# Designing a Three-Helix Minibinder Against an AA1-like Domain

## The starting design and how it sits

The target is an AA1-like domain-containing protein from Pleosporales, an order of fungi. The binder is a minibinder of 87 residues, built from three helices and a C-terminal loop.

Target sequence: MRFSTALVSLAATLPLVSAVDFNSFNDPQCNGFQEHYHLNPNSKGNLADTRRSFLVNGAQAGCHLKFYTGLNQAPNDGSTLSFTTETDNECYWTSDNRQFRSFGFYCP

Starting design: QLEAALRILAQFARERAPLLEQVEARDARGVADASPEEEREIARRARTVHRYHRLLESDPLRRELYRRWRKEQKAKGDKGSFILIEQ

Modelled complex:
Amino acid sequence: MRFSTALVSLAATLPLVSAVDFNSFNDPQCNGFQEHYHLNPNSKGNLADTRRSFLVNGAQAGCHLKFYTGLNQAPNDGSTLSFTTETDNECYWTSDNRQFRSFGFYCP
Amino acid sequence: QLEAALRILAQFARERAPLLEQVEARDARGVADASPEEEREIARRARTVHRYHRLLESDPLRRELYRRWRKEQKAKGDKGSFILIEQ
């Protein structure tokens, strides 16, 4: 009879931090001209033009996607649109049809 | 707990429908043509809908009921009307 404390090496496969996909749209409610974005974690960038709505696909808790009214993550009037990426094909827009110009995808 | 969660979801849905209708009517005319009174009413309704949405996010049961409700609405052609107000 014998027991041994065998050290079980787990592969270093930490929880996968997935990219987020979204389409930006000229018009509210995910209508009009659209453009697709695929972001790796902790990515930032500018939209090609001002956009009013975003169709977001992201199944990862713990990250958040943020949209800014100015270039380079500047909230010109202090406005931002921020949410987690734990969504499934959900359209985001504002009741005042706010225009956004840049984004950031932030993961811990 | 279930009854309270269903009540909050019902209130959310009840407030969301007229907000969407009002916003769509304004957008069909062009945003620049909205009266100050219309914009104030839209803003007031949006704050109310946002408040119920935050209540729905506050608890796992509420979030699950909301997700099921959203799936049904999307299947019926609702394109998404999750309206976020500036933080």
């Amino acid at each position: 009879m014998r027991f041994s404390t065998a050290l079980v090496s787990l592969a270093a496969t930490l929880p996968l931090v997935s990219a987020v996909d979204f389409n930006s749209f000229n018009d509210p409610q995910c209508n009009g001209f659209q453009e697709h974005y695929h972001l790796n974690p902790n990515s930032k960038g500018n939209l090609a033009d001002t956009r009013r709505s975003f169709l977001v696909n992201g199944a990862q808790a713990g990250c958040h996607l943020k949209f800014y009214t100015g270039l380079n993550q500047a909230p010109n009037d202090g406005s931002t649109l921020s949410f987690t990426t734990e969504t499934d094909n959900e359209c985001y827009w504002t009741s005042d049809n706010r225009q956004f110009r840049s984004f950031g995808f932030y993961c811990p | 707990q279930l009854e309270a969660a269903l009540r909050i979801l019902a209130q959310f849905a009840r407030e969301r429908a007229p907000l969407l209708e009002q916003v769509e009517a304004r957008d069909a005319r062009g945003v620049a043509d909205a009266s100050p009174e219309e914009e104030r009413e839209i803003a007031r309704r949006a704050r109310t809908v946002h408040r119920y949405h935050r209540l729905l996010e506050s608890d796992p049961l509420r979030r699950e009921l909301y997700r099921r409700w959203r799936k049904e609405q999307k299947a019926k052609g609702d394109k998404g009307s999750f309206i976020l107000i500036e933080q």

The structures and the outcomes below are all computed, not measured: the binding effects are plausible, but they remain predictions.

The binder covers a patch centered on the target's strand residues N89 to Y92 and the loop from W93 to N97. Helix 1 lies over the loop. There the binder's V23 packs on the target's W93, R26 hydrogen-bonds to the backbone of S95, and the binder's D27 hydrogen-bonds to N97. Helix 3 brings positive charge to the target's E90, with salt bridges from R70 and K74. K74 also hydrogen-bonds to the backbone of D88.

The binder's C-terminal loop runs along the same patch. S81 and I83 pack on W93, F82 packs on Y92, and L84 shares a backbone-backbone hydrogen bond with W93. Helix 2 sits mostly behind this contact surface.

Each mutant below is built on the working design, meaning the best design so far, and is compared with it.

## 1. E24R + F82L

This mutant makes one edit on helix 1, E24R, and one in the C-terminal loop, F82L. The pair is favored by the calculation, and both edits enter the working design. E24 only grazes the target's Q29, while R24 hydrogen-bonds to it. F82 packs on Y92. L82 keeps that packing and adds a backbone-backbone hydrogen bond with C91. A plausible reading is that the longer, polar arginine suits Q29 better, but the two edits are not separated here.

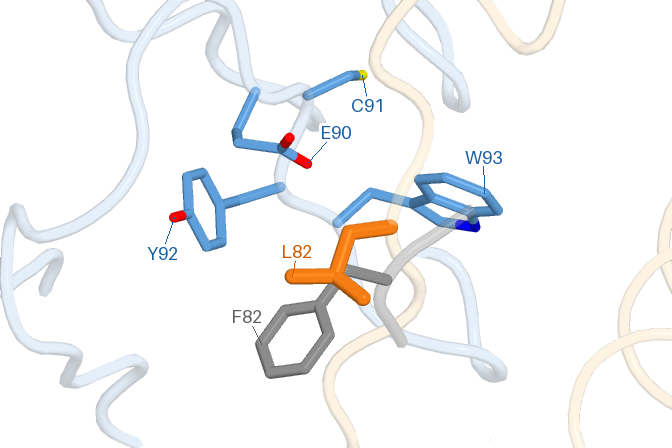
Close-up of F82L near the target's E90, C91, Y92 and W93, with the old side chain in gray, the new one in orange and the target's residues in blue. The close-ups each come from a single predicted structure, whose polar contacts are dashed; the text goes by what most predictions agree on, which may be fewer bonds.

## 2. A46P + E57R

Both edits fall on helix 2: A46P, near the target's S95, and E57R, near T84. Predicted binding is strongly reduced, and the working design stays as it was. Before the edits, both residues make only marginal contact. Afterwards the model gives no dependable placement for the binder, so there are no new contacts to interpret. Proline fits poorly inside a helix, which may contribute, though E57R could matter too.

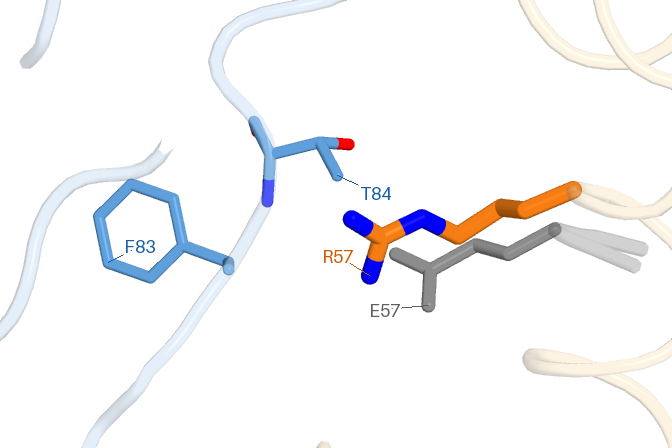
Close-up of E57R, with the mutant laid onto the earlier design's pose, near the target's F83 and T84.

## 3. K74Q + S81R

Here K74Q changes helix 3 and S81R changes the C-terminal loop. The pair is predicted to be harmful, so neither edit is kept. K74 has a salt bridge with the target's E90 and a hydrogen bond to the backbone of D88. Q74 keeps only a hydrogen bond, now to the backbone of N89. S81 packs on W93, whereas R81 makes only slight contact with C91 and W93. The likely cost at position 74 is the lost charge, since neutral glutamine cannot form a salt bridge with E90.

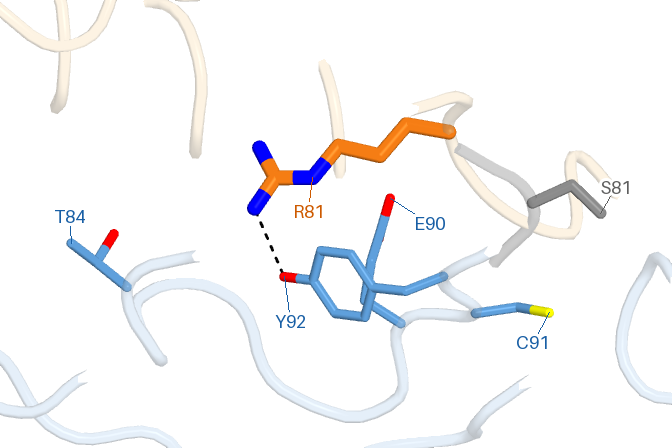
Close-up of S81R, with the old binder laid onto the new pose, near the target's T84, E90, C91 and Y92.

## 4. I85Q

This mutant carries a single edit near the end of the C-terminal loop, I85Q. Predicted binding is unchanged, and the working design keeps I85. The isoleucine sits at the margin of the target's S95, and glutamine forms a hydrogen bond to that serine. A polar partner for a polar residue looks sensible, yet the calculation gives it no net value. One added hydrogen bond at the edge need not shift the balance.

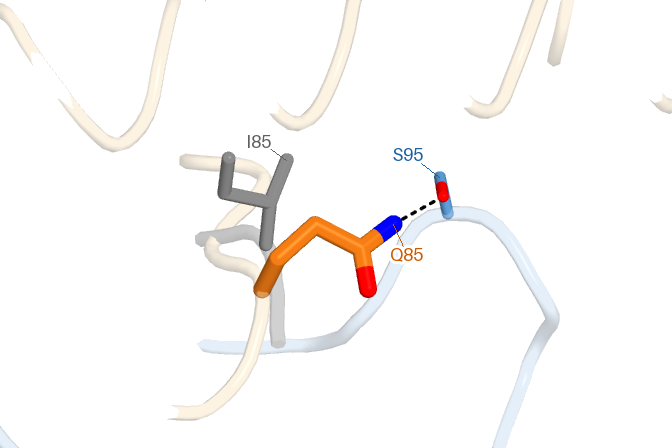
Close-up of I85Q beside the target's S95.

## 5. R24L + K74F

R24L edits helix 1 and K74F edits helix 3. Together they are disfavored by the calculation, and the working design is retained. R24 gives up its hydrogen bond to the target's Q29, and L24 packs on that residue instead. K74 gives up its salt bridge with E90 and its hydrogen bond to the backbone of D88, while F74 packs on N89. The binder's Y66 gains a hydrogen bond to E90, but this does not rescue the pair. As with glutamine at position 74, the new side chain has no charge to offer E90, which probably hurts.

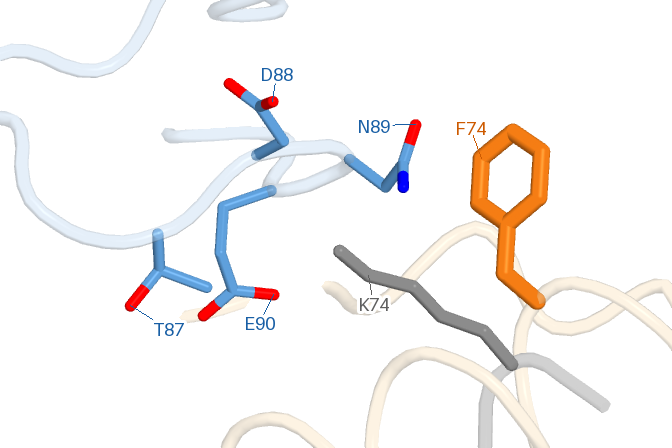
Close-up of K74F near the target's T87, D88, N89 and E90.

## 6. A46G

A46G returns to helix 2, this time alone. It is predicted to be harmful, and A46 stays. The alanine touches the target's S95 only lightly, and the glycine makes no lasting contact with the target at all. So little contact is lost that the helix itself may be the issue: glycine, like proline, is a poorer helix former than alanine.

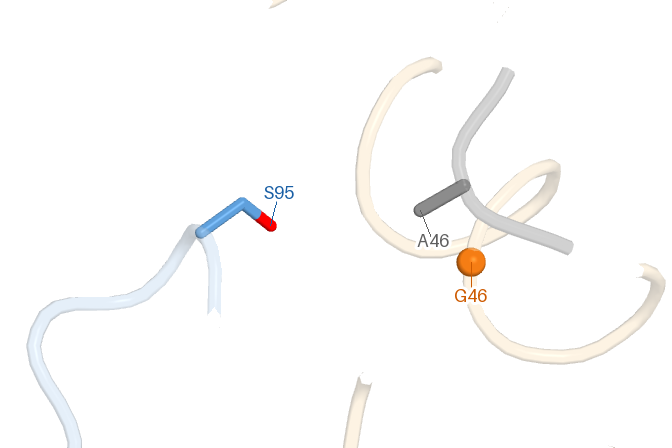
Close-up of A46G near the target's S95.

## 7. R24K + L84Q

The edits are R24K on helix 1 and L84Q in the C-terminal loop. Predicted binding is reduced, and both are dropped. R24 hydrogen-bonds to the target's Q29, while K24 merely comes near it, even though the positive charge is kept. L84 packs on L81, F83 and Y92 and shares a backbone-backbone hydrogen bond with W93. Q84 keeps none of this and only brushes S95. Contact is lost at both sites, so the pair cannot show which loss matters more.

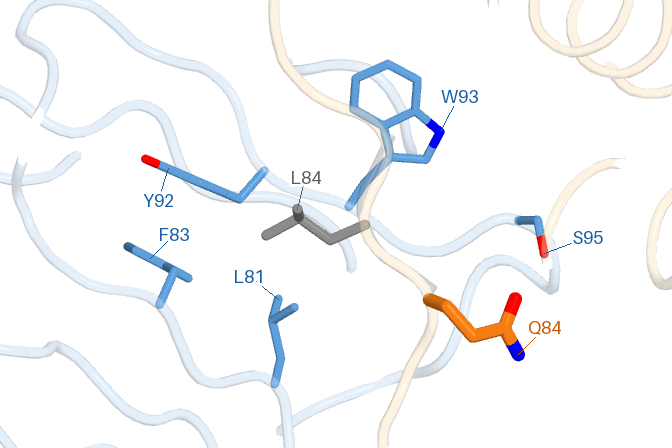
Close-up of L84Q near the target's L81, F83, Y92, W93 and S95.

## 8. I42M

I42M swaps one hydrophobic side chain for another on helix 2. The edit is disfavored by the calculation, so I42 remains. Both the isoleucine and the methionine make only light contact with the target's S95. The contacts therefore do not explain the drop.

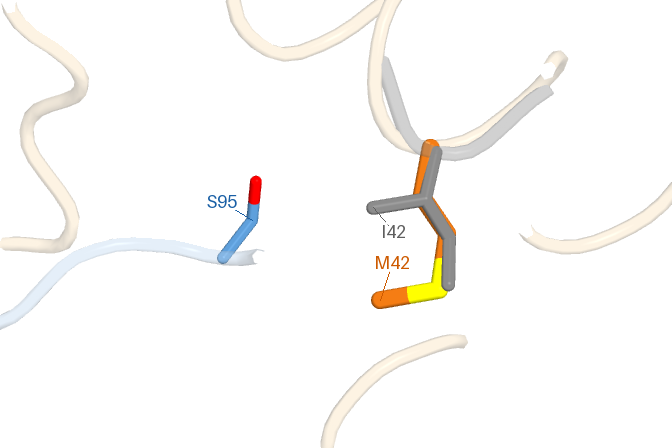
Close-up of I42M, with the old binder laid onto the new pose, near the target's S95.

## 9. R26Y + R67K

This mutant joins R26Y on helix 1 with R67K on helix 3. The pair is predicted to be very harmful, and the working design does not change. R26 hydrogen-bonds to the backbone of the target's S95, while R67 lies at the fringe near E86. With both edits in place, the model no longer settles on a reliable pose. R67K preserves the charge, so losing the arginine at position 26 is the likelier problem, but the pair does not prove it.

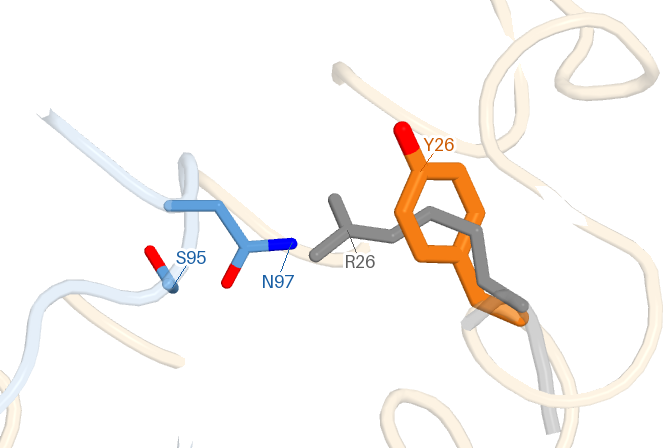
Close-up of R26Y, with the mutant laid onto the earlier design's pose, near the target's S95 and N97.

## 10. D27T + G80N

D27T lies on helix 1 and G80N in the C-terminal loop. Predicted binding is improved, and the working design takes up both edits. The binder's D27 hydrogen-bonds to the target's N97, whereas T27 packs on the target's own D27. G80 has a backbone-backbone hydrogen bond with C91. N80 gives that up, but packs on Q29 and W93 and hydrogen-bonds to W93.

Nearby, L20 gains a backbone hydrogen bond to Q29, and V23 now also packs on P28 and Q29. Some packing by R63 on E86 and by R70 on E90 is lost. Removing a negative charge that would sit near the target's D27 may help, though the edits are not tested apart.

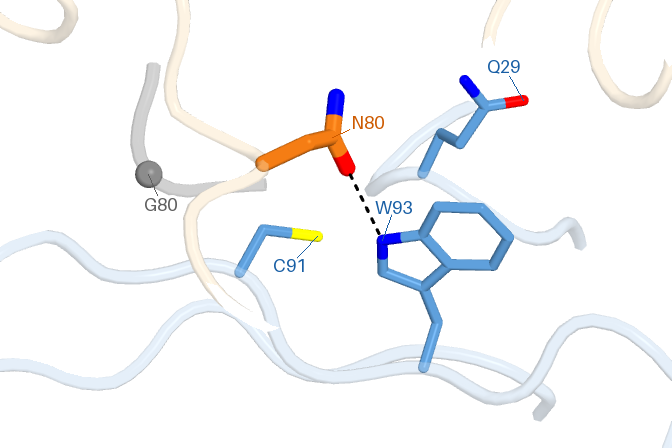
Close-up of G80N, with the old binder laid onto the new pose, near the target's Q29, C91 and W93.

## 11. V23I + R70I

V23I enlarges a hydrophobic residue on helix 1, and R70I replaces a charged one on helix 3. Together they are strongly disfavored by the calculation, and neither is carried forward. V23 packs on the target's P28, Q29 and W93, and R70 has a salt bridge with E90. The model finds no trustworthy pose for the mutant. Isoleucine cannot replace the charge facing E90, a likely source of trouble, but V23I may share the blame.

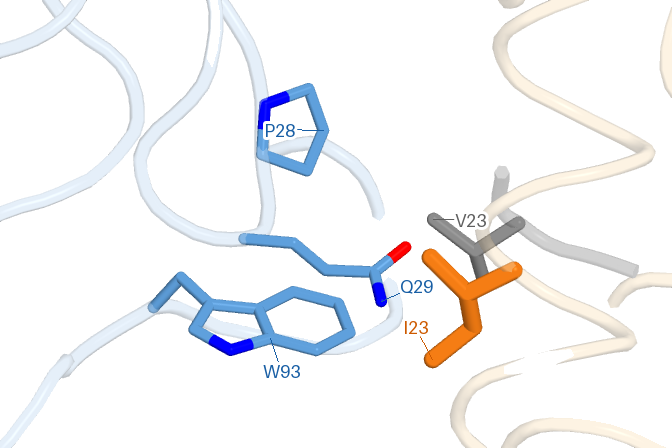
Close-up of V23I near the target's P28, Q29 and W93.

## 12. R70H

R70H tests position 70 on helix 3 by itself. Predicted binding falls sharply, and R70 is kept. The arginine holds its salt bridge with the target's E90, while the histidine mutant yields no pose worth reading in detail. Histidine is shorter and mostly uncharged near neutral pH, so it is probably a weak substitute opposite an acidic residue.

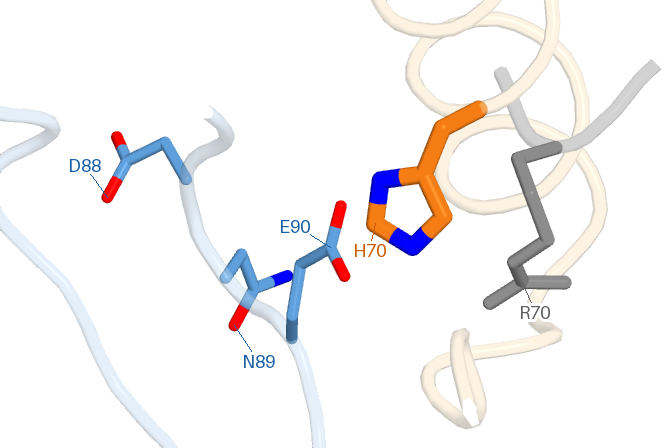
Close-up of R70H near the target's D88, N89 and E90.

## 13. A34S + L84D

A34S sits in the loop after helix 1, and L84D in the C-terminal loop. The pair is predicted to be helpful, and the working design now includes both. Neither A34 nor S34 has a lasting contact with the target. L84 packs on L81 and shares a backbone-backbone hydrogen bond with W93, whereas D84 packs on T94 instead. R26 also gains packing on N97. These changes do not clearly explain the gain, especially as L84Q also loses the bond to W93 in a disfavored pair.

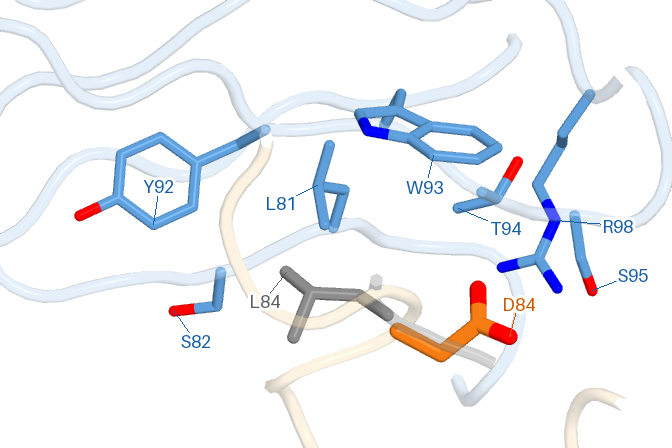
Close-up of L84D near the target's L81, S82, Y92, W93, T94, S95 and R98.

## 14. T48V

T48V is a single edit on helix 2, trading a hydroxyl group for a methyl group. It is predicted to be very harmful, and T48 stays in place. The threonine has no lasting contact with the target, and the valine mutant has no dependable pose. The interface offers no explanation for so large a drop.

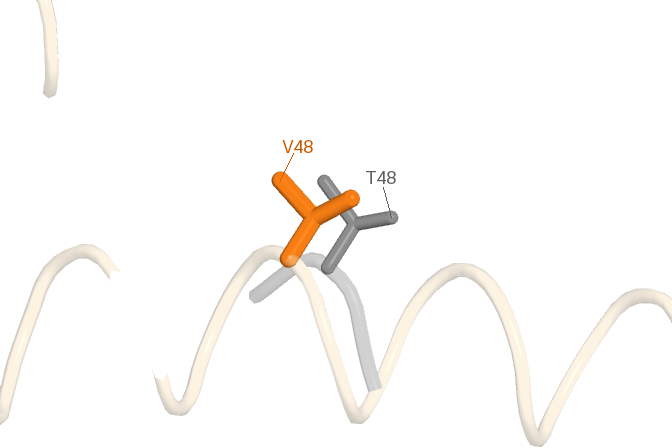
Close-up of T48V, with the mutant laid onto the earlier design's pose and no target residue close enough to be drawn.

## 15. V31A

V31A trims a side chain in the loop after helix 1. The edit is favored by the calculation, and A31 joins the working design. V31 packs on the target's N97, while A31 has no lasting contact with the target. The contacts alone would not suggest a gain. Perhaps a hydrophobic valine against a polar asparagine is worth little.

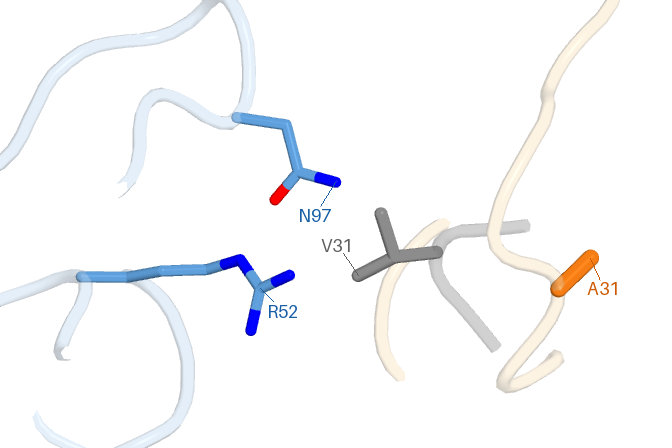
Close-up of V31A near the target's R52 and N97.

## 16. R26N

R26N revisits position 26 on helix 1, now alone. Predicted binding is greatly reduced, and the edit is rejected. R26 hydrogen-bonds to the backbone of the target's S95 and packs on N97. With asparagine, the model gives no reliable placement. Asparagine is polar but much shorter and uncharged, so it probably cannot do the arginine's job.

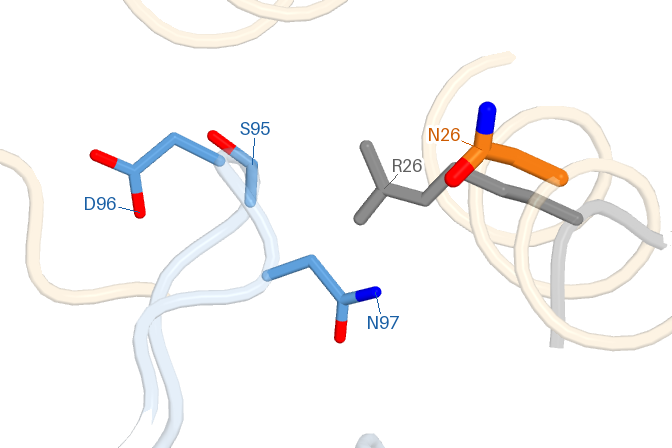
Close-up of R26N near the target's S95, D96 and N97.

## The final design

The best design overall is the mutant from section 15. It carries E24R, D27T, V31A, A34S, G80N, F82L and L84D, and its predicted binding is far better than the starting design's.

Final design: QLEAALRILAQFARERAPLLEQVRARTARGAADSSPEEEREIARRARTVHRYHRLLESDPLRRELYRRWRKEQKAKGDKNSLIDIEQ

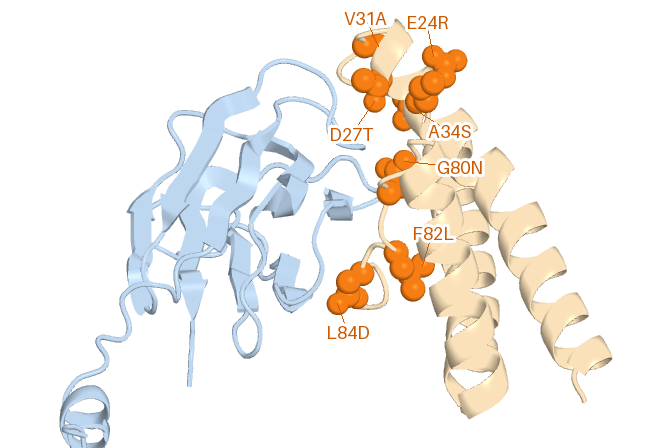
The whole final complex, with the target in pale blue, the binder in pale orange and the side chains that differ from the start as orange spheres.

## What this target wants from a binder

The predictions favor positive charge opposite the target's E90. R70 and K74 both form salt bridges there. Replacing R70 with histidine is very harmful on its own, and both pairs that remove the charge at position 74 are disfavored. Avoid neutral side chains at these positions.

They also favor a long arginine at position 26, reaching the backbone of S95 and packing on N97. Asparagine fails there alone, and tyrosine fails as part of a pair.

Around W93, the final design uses compact hydrophobic residues, L20, V23 and I83, together with the polar N80, which also packs on Q29. At position 24, arginine appears in a favored pair, while leucine and lysine appear only in disfavored ones. S81 pairs its backbone with C91, and a bulky arginine there belongs to a disfavored pair.

Positions with little or no target contact still deserve care. On helix 2, the predictions favor keeping A46, I42 and T48, and proline or glycine at position 46 is best avoided. Position 84 is less settled, since aspartate and glutamine fare differently in different pairs. Testing such edits singly would show which one matters.